# A minibinder against a luciferase-like domain-containing protein

The binder covered a surface of a luciferase-like domain-containing protein formed largely by loops, comprising a nonpolar pocket, an acidic patch and a long stretch bearing tyrosines and polar residues. All structures, and every verdict on whether a substitution helped, hurt or made no difference, were computed rather than measured.

Target sequence: MTIKLGVMAPFADGLITSGGFLRDFAGTLEECGVESVWTVEHVVVAEDYEPLYPYSDSGRTPSAAGVVPMPDPLETIAFLAGASRTLRFGTAMVVAPLHSPVVLAKRAATIDRHSDGRLMLGLGIGWQKEEYAAVGAAYSERGARLEECVGAMRALWADAPASFRGRFTTFERVHCLPRPARGAVPVVLGGNSEPAVRRAGRIGDGWFPYTIAPDEFEARAEVLRASMAAAGRASDAVEITAWPGSCDRDLQYDPNWVRRFTEAGASRLVFAPNPAELAGSRGLRVLRERIAHYRETIADKL

Starting binder, 73 residues: LEERLRAALRRYRRFYPRKARGDMREGDADLLREARANLRQVAEEFIASRPNGVQEAEAIFNEYAVDLVYFFL

This is the structural model for those sequences.
Amino acid sequence: MTIKLGVMAPFADGLITSGGFLRDFAGTLEECGVESVWTVEHVVVAEDYEPLYPYSDSGRTPSAAGVVPMPDPLETIAFLAGASRTLRFGTAMVVAPLHSPVVLAKRAATIDRHSDGRLMLGLGIGWQKEEYAAVGAAYSERGARLEECVGAMRALWADAPASFRGRFTTFERVHCLPRPARGAVPVVLGGNSEPAVRRAGRIGDGWFPYTIAPDEFEARAEVLRASMAAAGRASDAVEITAWPGSCDRDLQYDPNWVRRFTEAGASRLVFAPNPAELAGSRGLRVLRERIAHYRETIADKL
Amino acid sequence: LEERLRAALRRYRRFYPRKARGDMREGDADLLREARANLRQVAEEFIASRPNGVQEAEAIFNEYAVDLVYFFL
């Protein structure tokens, strides 16, 4: 049995901003049998953002995410989809409450239709209050807004005409064409907290946590399964994706570390390339060698 | 600042690899959270202290197999 292999988008030396690189990257991944590529979102990063924890004296320190080019995740996927034939694409994650559900539904359906069903729409709630303010979005009730966003988009994808009456979004008898290639776009939910995992179990098509060790992943997978069961869903309703090297790239090469994720239910592993190795004229050749090595030593032995 | 950054990275990596062996003990999750918060703060100070701070921090983070961009994501 061959596990699905995904790759996290690299940001080394601004390579992600080059159309030439993106075309060659997509081609290399397909030749290596990679199933998917995963992109991320920050619309903006504030110079003086409030930290998540109660400690930060600086408030004025630039985030690396704010000073390294990070193109729009869906625009990047659209480009990659045009440069590939079989590669699937996911967002890990679009911050759903930053966007109009209606506009997001149209964008997702368009990419999905153009790619003949290769989009997986990953959604989360983010953390940056200043980003919410900059786009004019409400920071409050982000979980409820995310959940309603999913419902609104699914209505737009499924119905012609579509109607939806929510707390935050209302529309009546509208058309959102084209529809996704298979009638819906898979919705992947993130988050490590029990409430986030329960949401993934109730309404998600996938779950993809970030920065998580096997012990916590195993515990959260049990929460996910319990949530699916409580919602009357099939035991395979939610596809589980893991990124074993998310905090330490070397751990993606540890078979015991990786196996715990797959034994807990992950059916996709995401590989993160070393960004320093991608820089330069031989970067994609090195990437090919790393993927082949990973398959031989980890992925093919699961 | 550079030595402080390396020390913060070493501490962060010490707790995270323990999870590979299933050896997380009571209190280790809190220590990991503290180590991550400290690493973030030290990295921010390092980056702000020099003109090419992001590139230099990325090189150092990469020595410890931590992706700078995804760490700050």

In the starting model, binder V69, Y70 and L73 occupied the pocket around target F11 and V40. Binder helix 1 lay against target D248, D250 and W257, while helix 2 followed the target loop around Y53 and T61.

## The pocket and the acidic patch

The first mutant was M24R+V69W. Binder M24 had no stable partner, while V69 rested against target F11 and V68. Against the starting design, the pair was predicted to give a poorer binder. No reliable complex emerged. Tryptophan may have been too bulky for the valine's place, though neither substitution was tested alone.

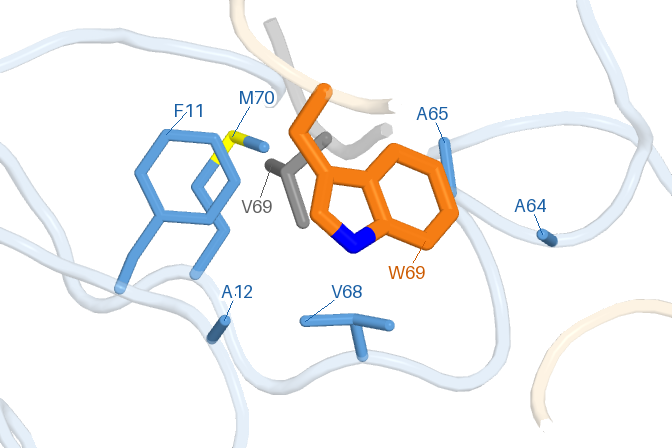
V69W near target F11 and V68, with the old side chain gray, the new one orange and target residues blue. Throughout, dashed lines are the polar contacts of just the one model drawn; the discussion ignores those that don't recur across predictions.

P17R replaced a helix 1 proline that only grazed target D248. Computed binding came out stronger, and this mutant became the incumbent. The arginine formed salt bridges with target D248 and D250, and binder K19 gained one with target D215. Charge complementarity was the likely reason, perhaps helped by removing a proline from a helix.

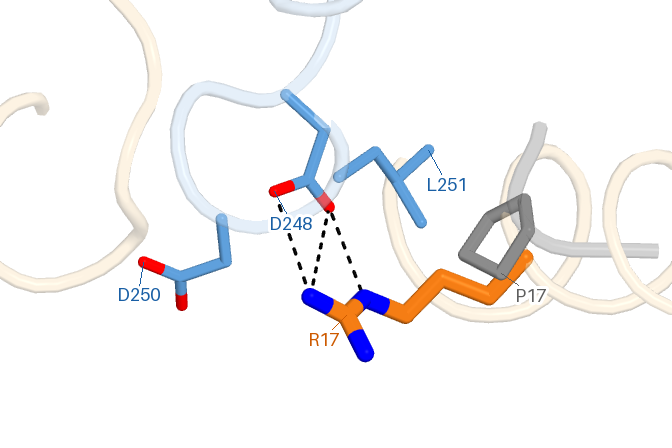
P17R beside target D248, D250 and L251.

V66A+Y70Q changed a loop valine that brushed target C247 and a tyrosine that nestled among target M8, F11, V40 and W243, hydrogen-bonding to the backbone of A9. When both were introduced, predicted binding was greatly weakened. The binder could not be placed with confidence, plausibly because glutamine could not fill the aromatic ring's space.

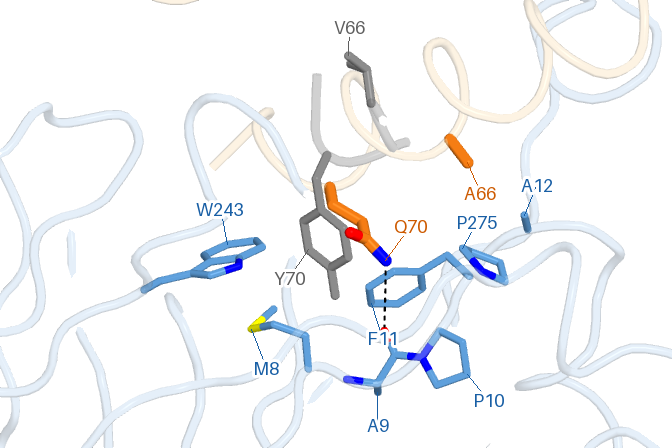
Y70Q and V66A with target M8, A9, F11 and W243.

## The pocket rim and its backbone bonds

In R40K+D67H+F71H, the old arginine had leaned on target Y53, the aspartate had skimmed target P275, and the phenylalanine had lacked a lasting contact. With these substitutions, the binder was expected to bind far worse. Its position became uncertain, and the modest original contacts did not explain so large a loss.

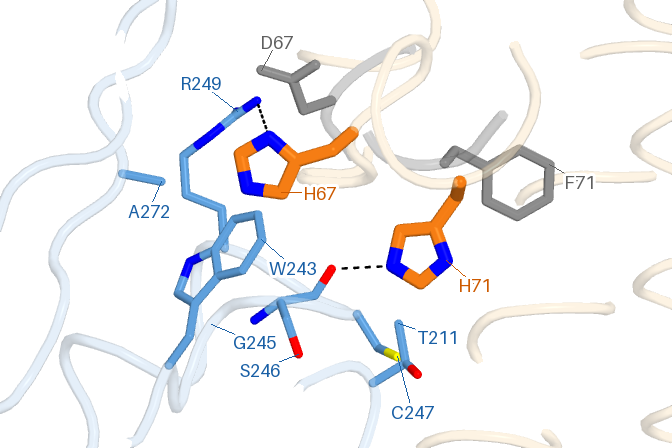
D67H and F71H near target T211, W243, C247 and R249.

A20V+R40L+A65Y altered that arginine and two alanines. Binder A20 had sat against target L251 and W257, and binder A65 against target R249 and D250, bonding backbone to backbone with R249. The prediction was that binding would weaken sharply. No dependable pose was found; larger side chains may have crowded either alanine site.

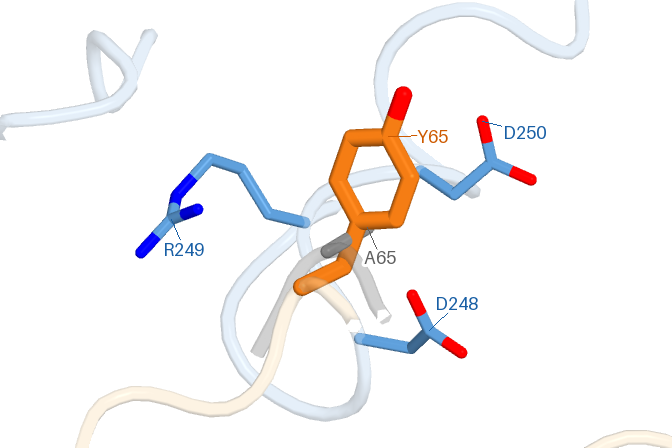
A65Y beside target D248, R249 and D250.

E44D+N62Q+Y70A changed a glutamate at the edge of target P62, an asparagine with a backbone hydrogen bond to target R249, and the pocket tyrosine. Against the incumbent, the mutant was predicted to be a much poorer binder. Its placement was unresolved. Loss of the tyrosine ring was again a plausible cause, but was not isolated.

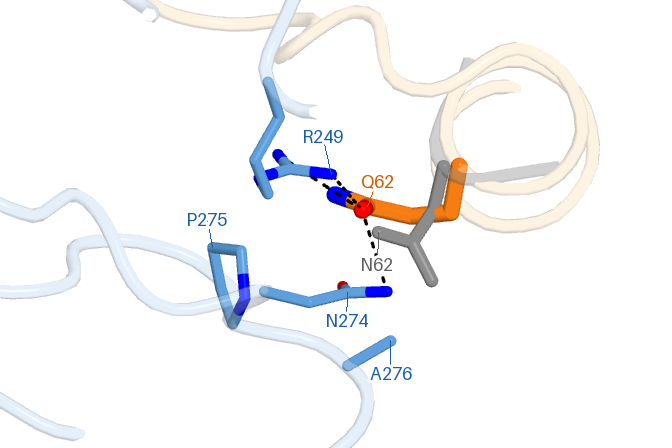
N62Q near target R249, N274 and P275.

## The long loop

R40Y+E58R replaced the helix 2 arginine lying on target Y53 and a helix 3 glutamate in faint contact with target A12. Modelled binding came out stronger, and both joined P17R in the incumbent. Binder Y40 spread across target Y53, S56 and T61, and binder R58 hydrogen-bonded to the backbone of target F11. Binder E44 also gained a salt bridge with target R60. The broader ring contact, the new polar bonds or both could have been responsible.

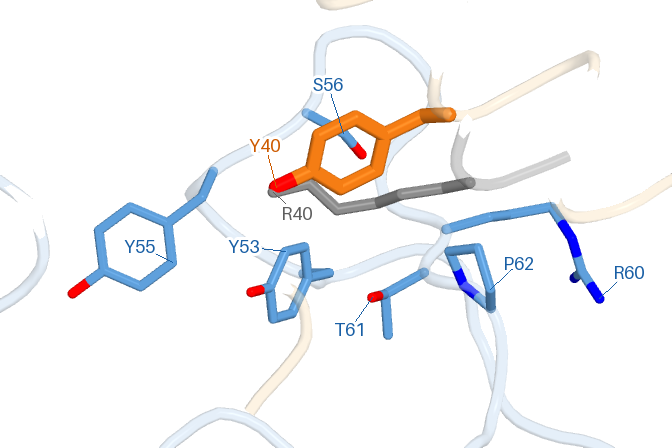
R40Y against target Y53, S56 and T61.

L68F enlarged a helix 4 leucine that just reached target A64. When it was introduced, predicted binding was weakened. The ring did settle against A64, but binder F71 lost a backbone hydrogen bond to target Y210, and binder D67 lost its packing against target P275. The extra bulk may have shifted its neighbours.

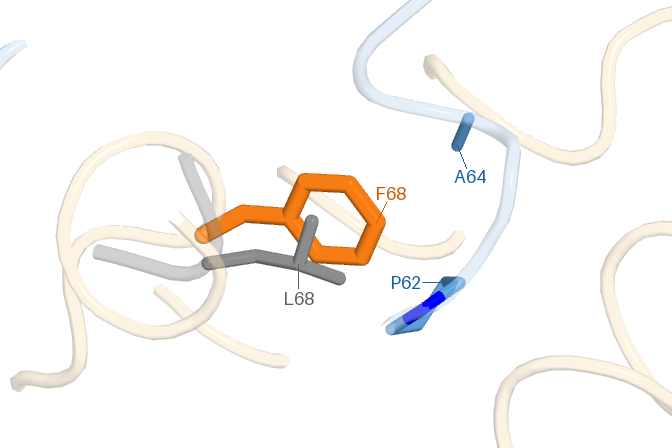
L68F beside target P62 and A64.

## Nonpolar contacts along the helices and terminus

A20W replaced the helix 1 alanine facing target L251 and W257. With this substitution, the binder was expected to bind much worse. The tryptophan touched target T211 through P214, C247 and W257, but binder Y16 lost its contacts with target A213, L251 and W257. The large ring apparently gained its contacts by displacing a well-seated neighbour.

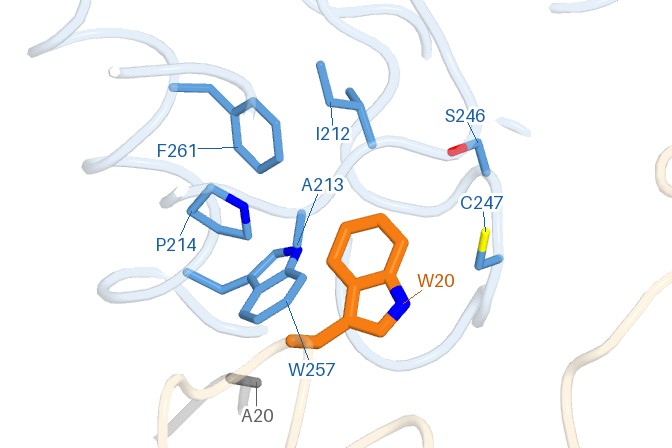
A20W among target I212, A213, P214, C247 and W257.

A65Q+L73H changed the alanine bonded to target R249 and the terminal leucine, which had lain against target V40, M70 and Y210. Binding was predicted to weaken greatly. No trustworthy arrangement was obtained. A polar histidine may have suited the leucine's greasy surroundings poorly, or glutamine may have crowded the backbone pairing.

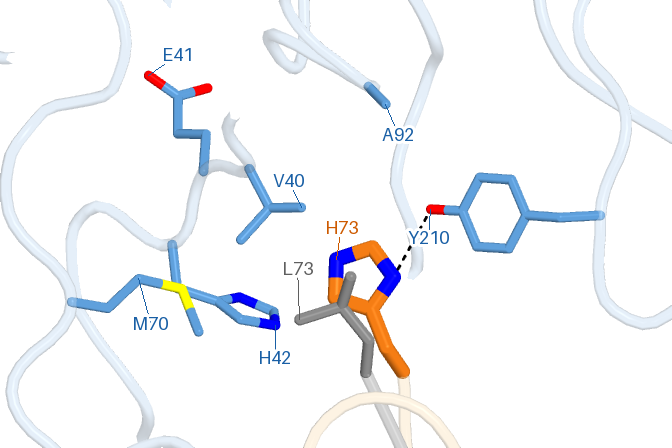
L73H among target V40, H42, M70 and Y210.

A43S added a hydroxyl to a helix 2 residue that grazed target P62. It was predicted to leave binding essentially unchanged, and the incumbent stayed. Serine made the same marginal contact, suggesting that little depended on this small difference.

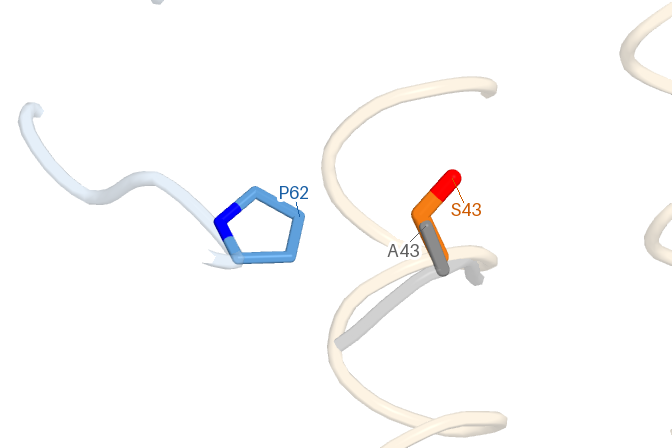
A43S next to target P62.

## Aromatic contacts and salt bridges

R17P+Y40R restored two starting residues, replacing the arginine paired with target D248 and D250 and the tyrosine on target Y53, S56 and T61. Computed binding came out far weaker than for the incumbent. The complex was no longer well defined. Binder R58 remained, so it evidently could not sustain the earlier gains alone.

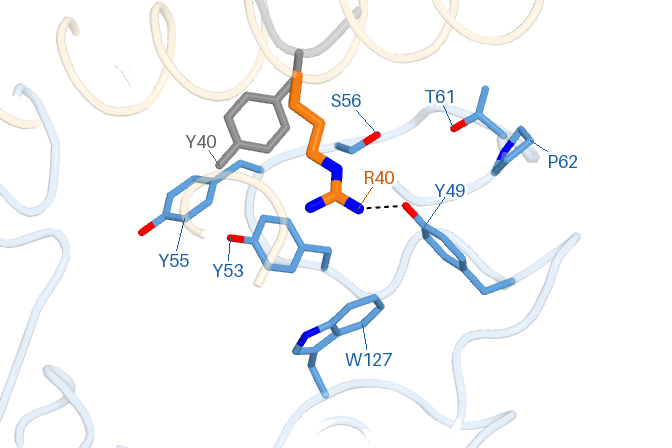
Y40R near target Y49, Y53, S56 and T61.

Y16S+Y70W changed the helix 1 tyrosine covering target A213, C247, L251 and W257, along with the pocket tyrosine. When both were introduced, predicted binding was severely weakened. No convincing fit emerged. Serine probably gave up nonpolar surface, while tryptophan lacked the tyrosine's hydroxyl and may have overfilled the pocket; their shares were unknown.

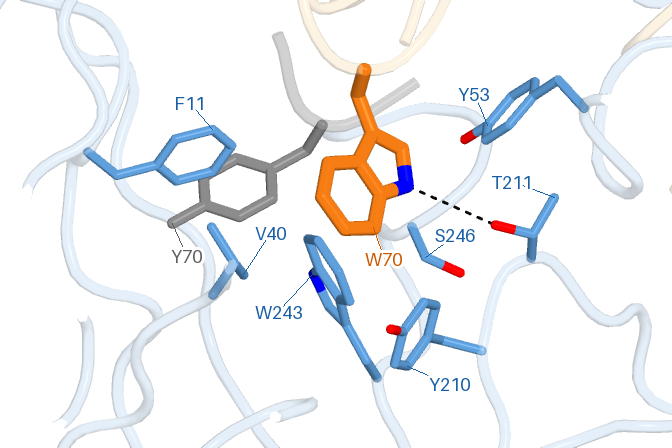
Y70W among target F11, V40, Y210 and W243.

R17L+Y40R+V66I replaced the arginine at the acidic patch, the tyrosine on the long loop and a valine lightly touching target C247 and R249. The resulting binder was expected to bind far worse. It could not be positioned reliably. As with the double reversion, losing the salt bridges and the ring together was a likely cause.

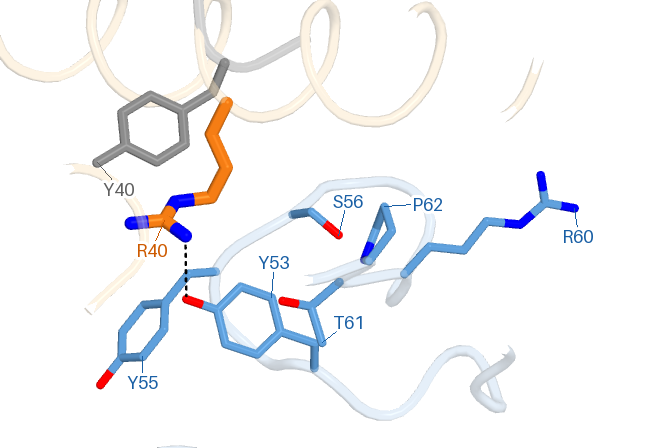
Y40R with target Y53, S56, R60 and T61.

## The polar margins

E44D+A65S shortened the glutamate paired with target R60 and added a hydroxyl to the alanine against target R249. Binding was predicted to stay about the same, and neither substitution was kept. Binder D44 retained the salt bridge and added hydrogen bonds to target S63. Binder S65 preserved the backbone pairing and hydrogen-bonded to target D250. Losses elsewhere, including binder Y40's packing against target Y53, may have offset these gains.

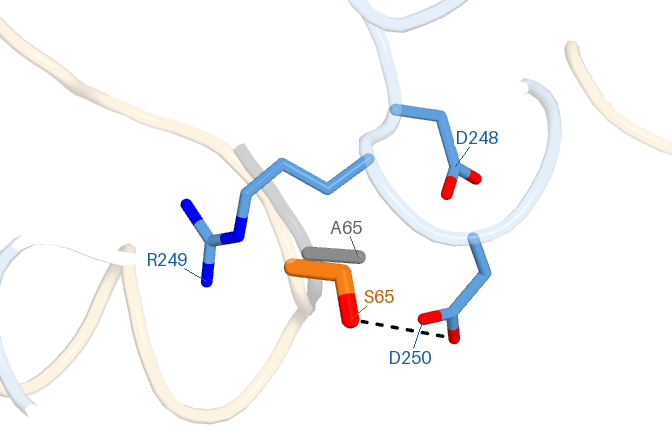
A65S beside target D248, R249 and D250.

A35I+A37S+A48E changed three helix 2 alanines: A37 had brushed target D57, and the others had made no persistent contact. Against the incumbent, the mutant was predicted to be a better binder, and all three were kept. Binder I35 still had no steady partner, S37 only skimmed target Y55 and D57, and E48 just reached target R60. Elsewhere, binder M24 met target D215, and binder L73 regained a backbone hydrogen bond to target W127. The substituted residues' own contacts did not explain the gain.

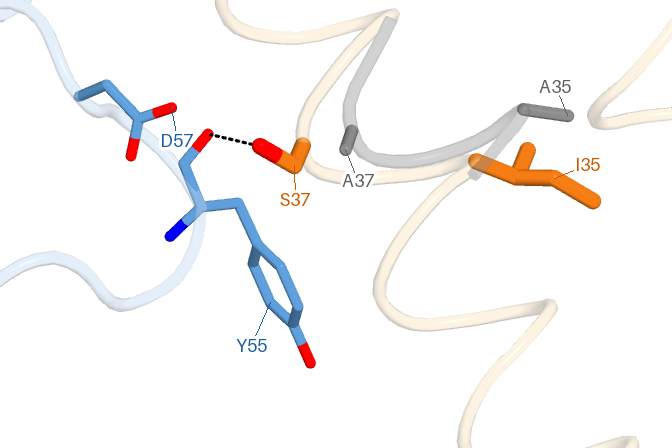
A37S and A35I near target Y55 and D57.

## The whole interface

The best design carried P17R+A35I+A37S+R40Y+A48E+E58R. It had a confidently modelled interface and was predicted to bind far better than the start.

Final binder: LEERLRAALRRYRRFYRRKARGDMREGDADLLREIRSNLYQVAEEFIESRPNGVQEARAIFNEYAVDLVYFFL

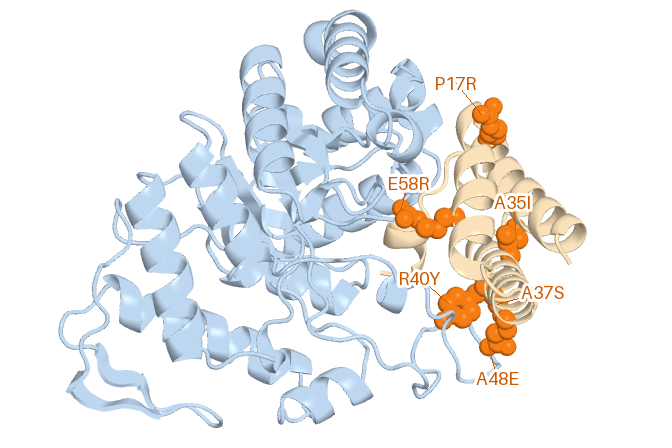
The final complex, with the target pale blue, the binder pale orange and side chains differing from the start as orange spheres.

The predictions favored a binder that filled the pocket with V69, Y70 and L73, and met target D248 and D250 with arginines at positions 13 and 17. They also favored keeping binder Y16 near target C247, and combining binder Y40 on the long loop with R58 at the backbone of target F11. Small residues suited binder positions 20 (alanine) and 65 (alanine or serine), and either acidic side chain served at 44.

They disfavored large rings at binder positions 20 and 68, even where these added contacts. Replacing the pocket residues, putting bulk at 65, or removing R17 and Y40 together also looked best avoided, although that evidence came only from combined substitutions.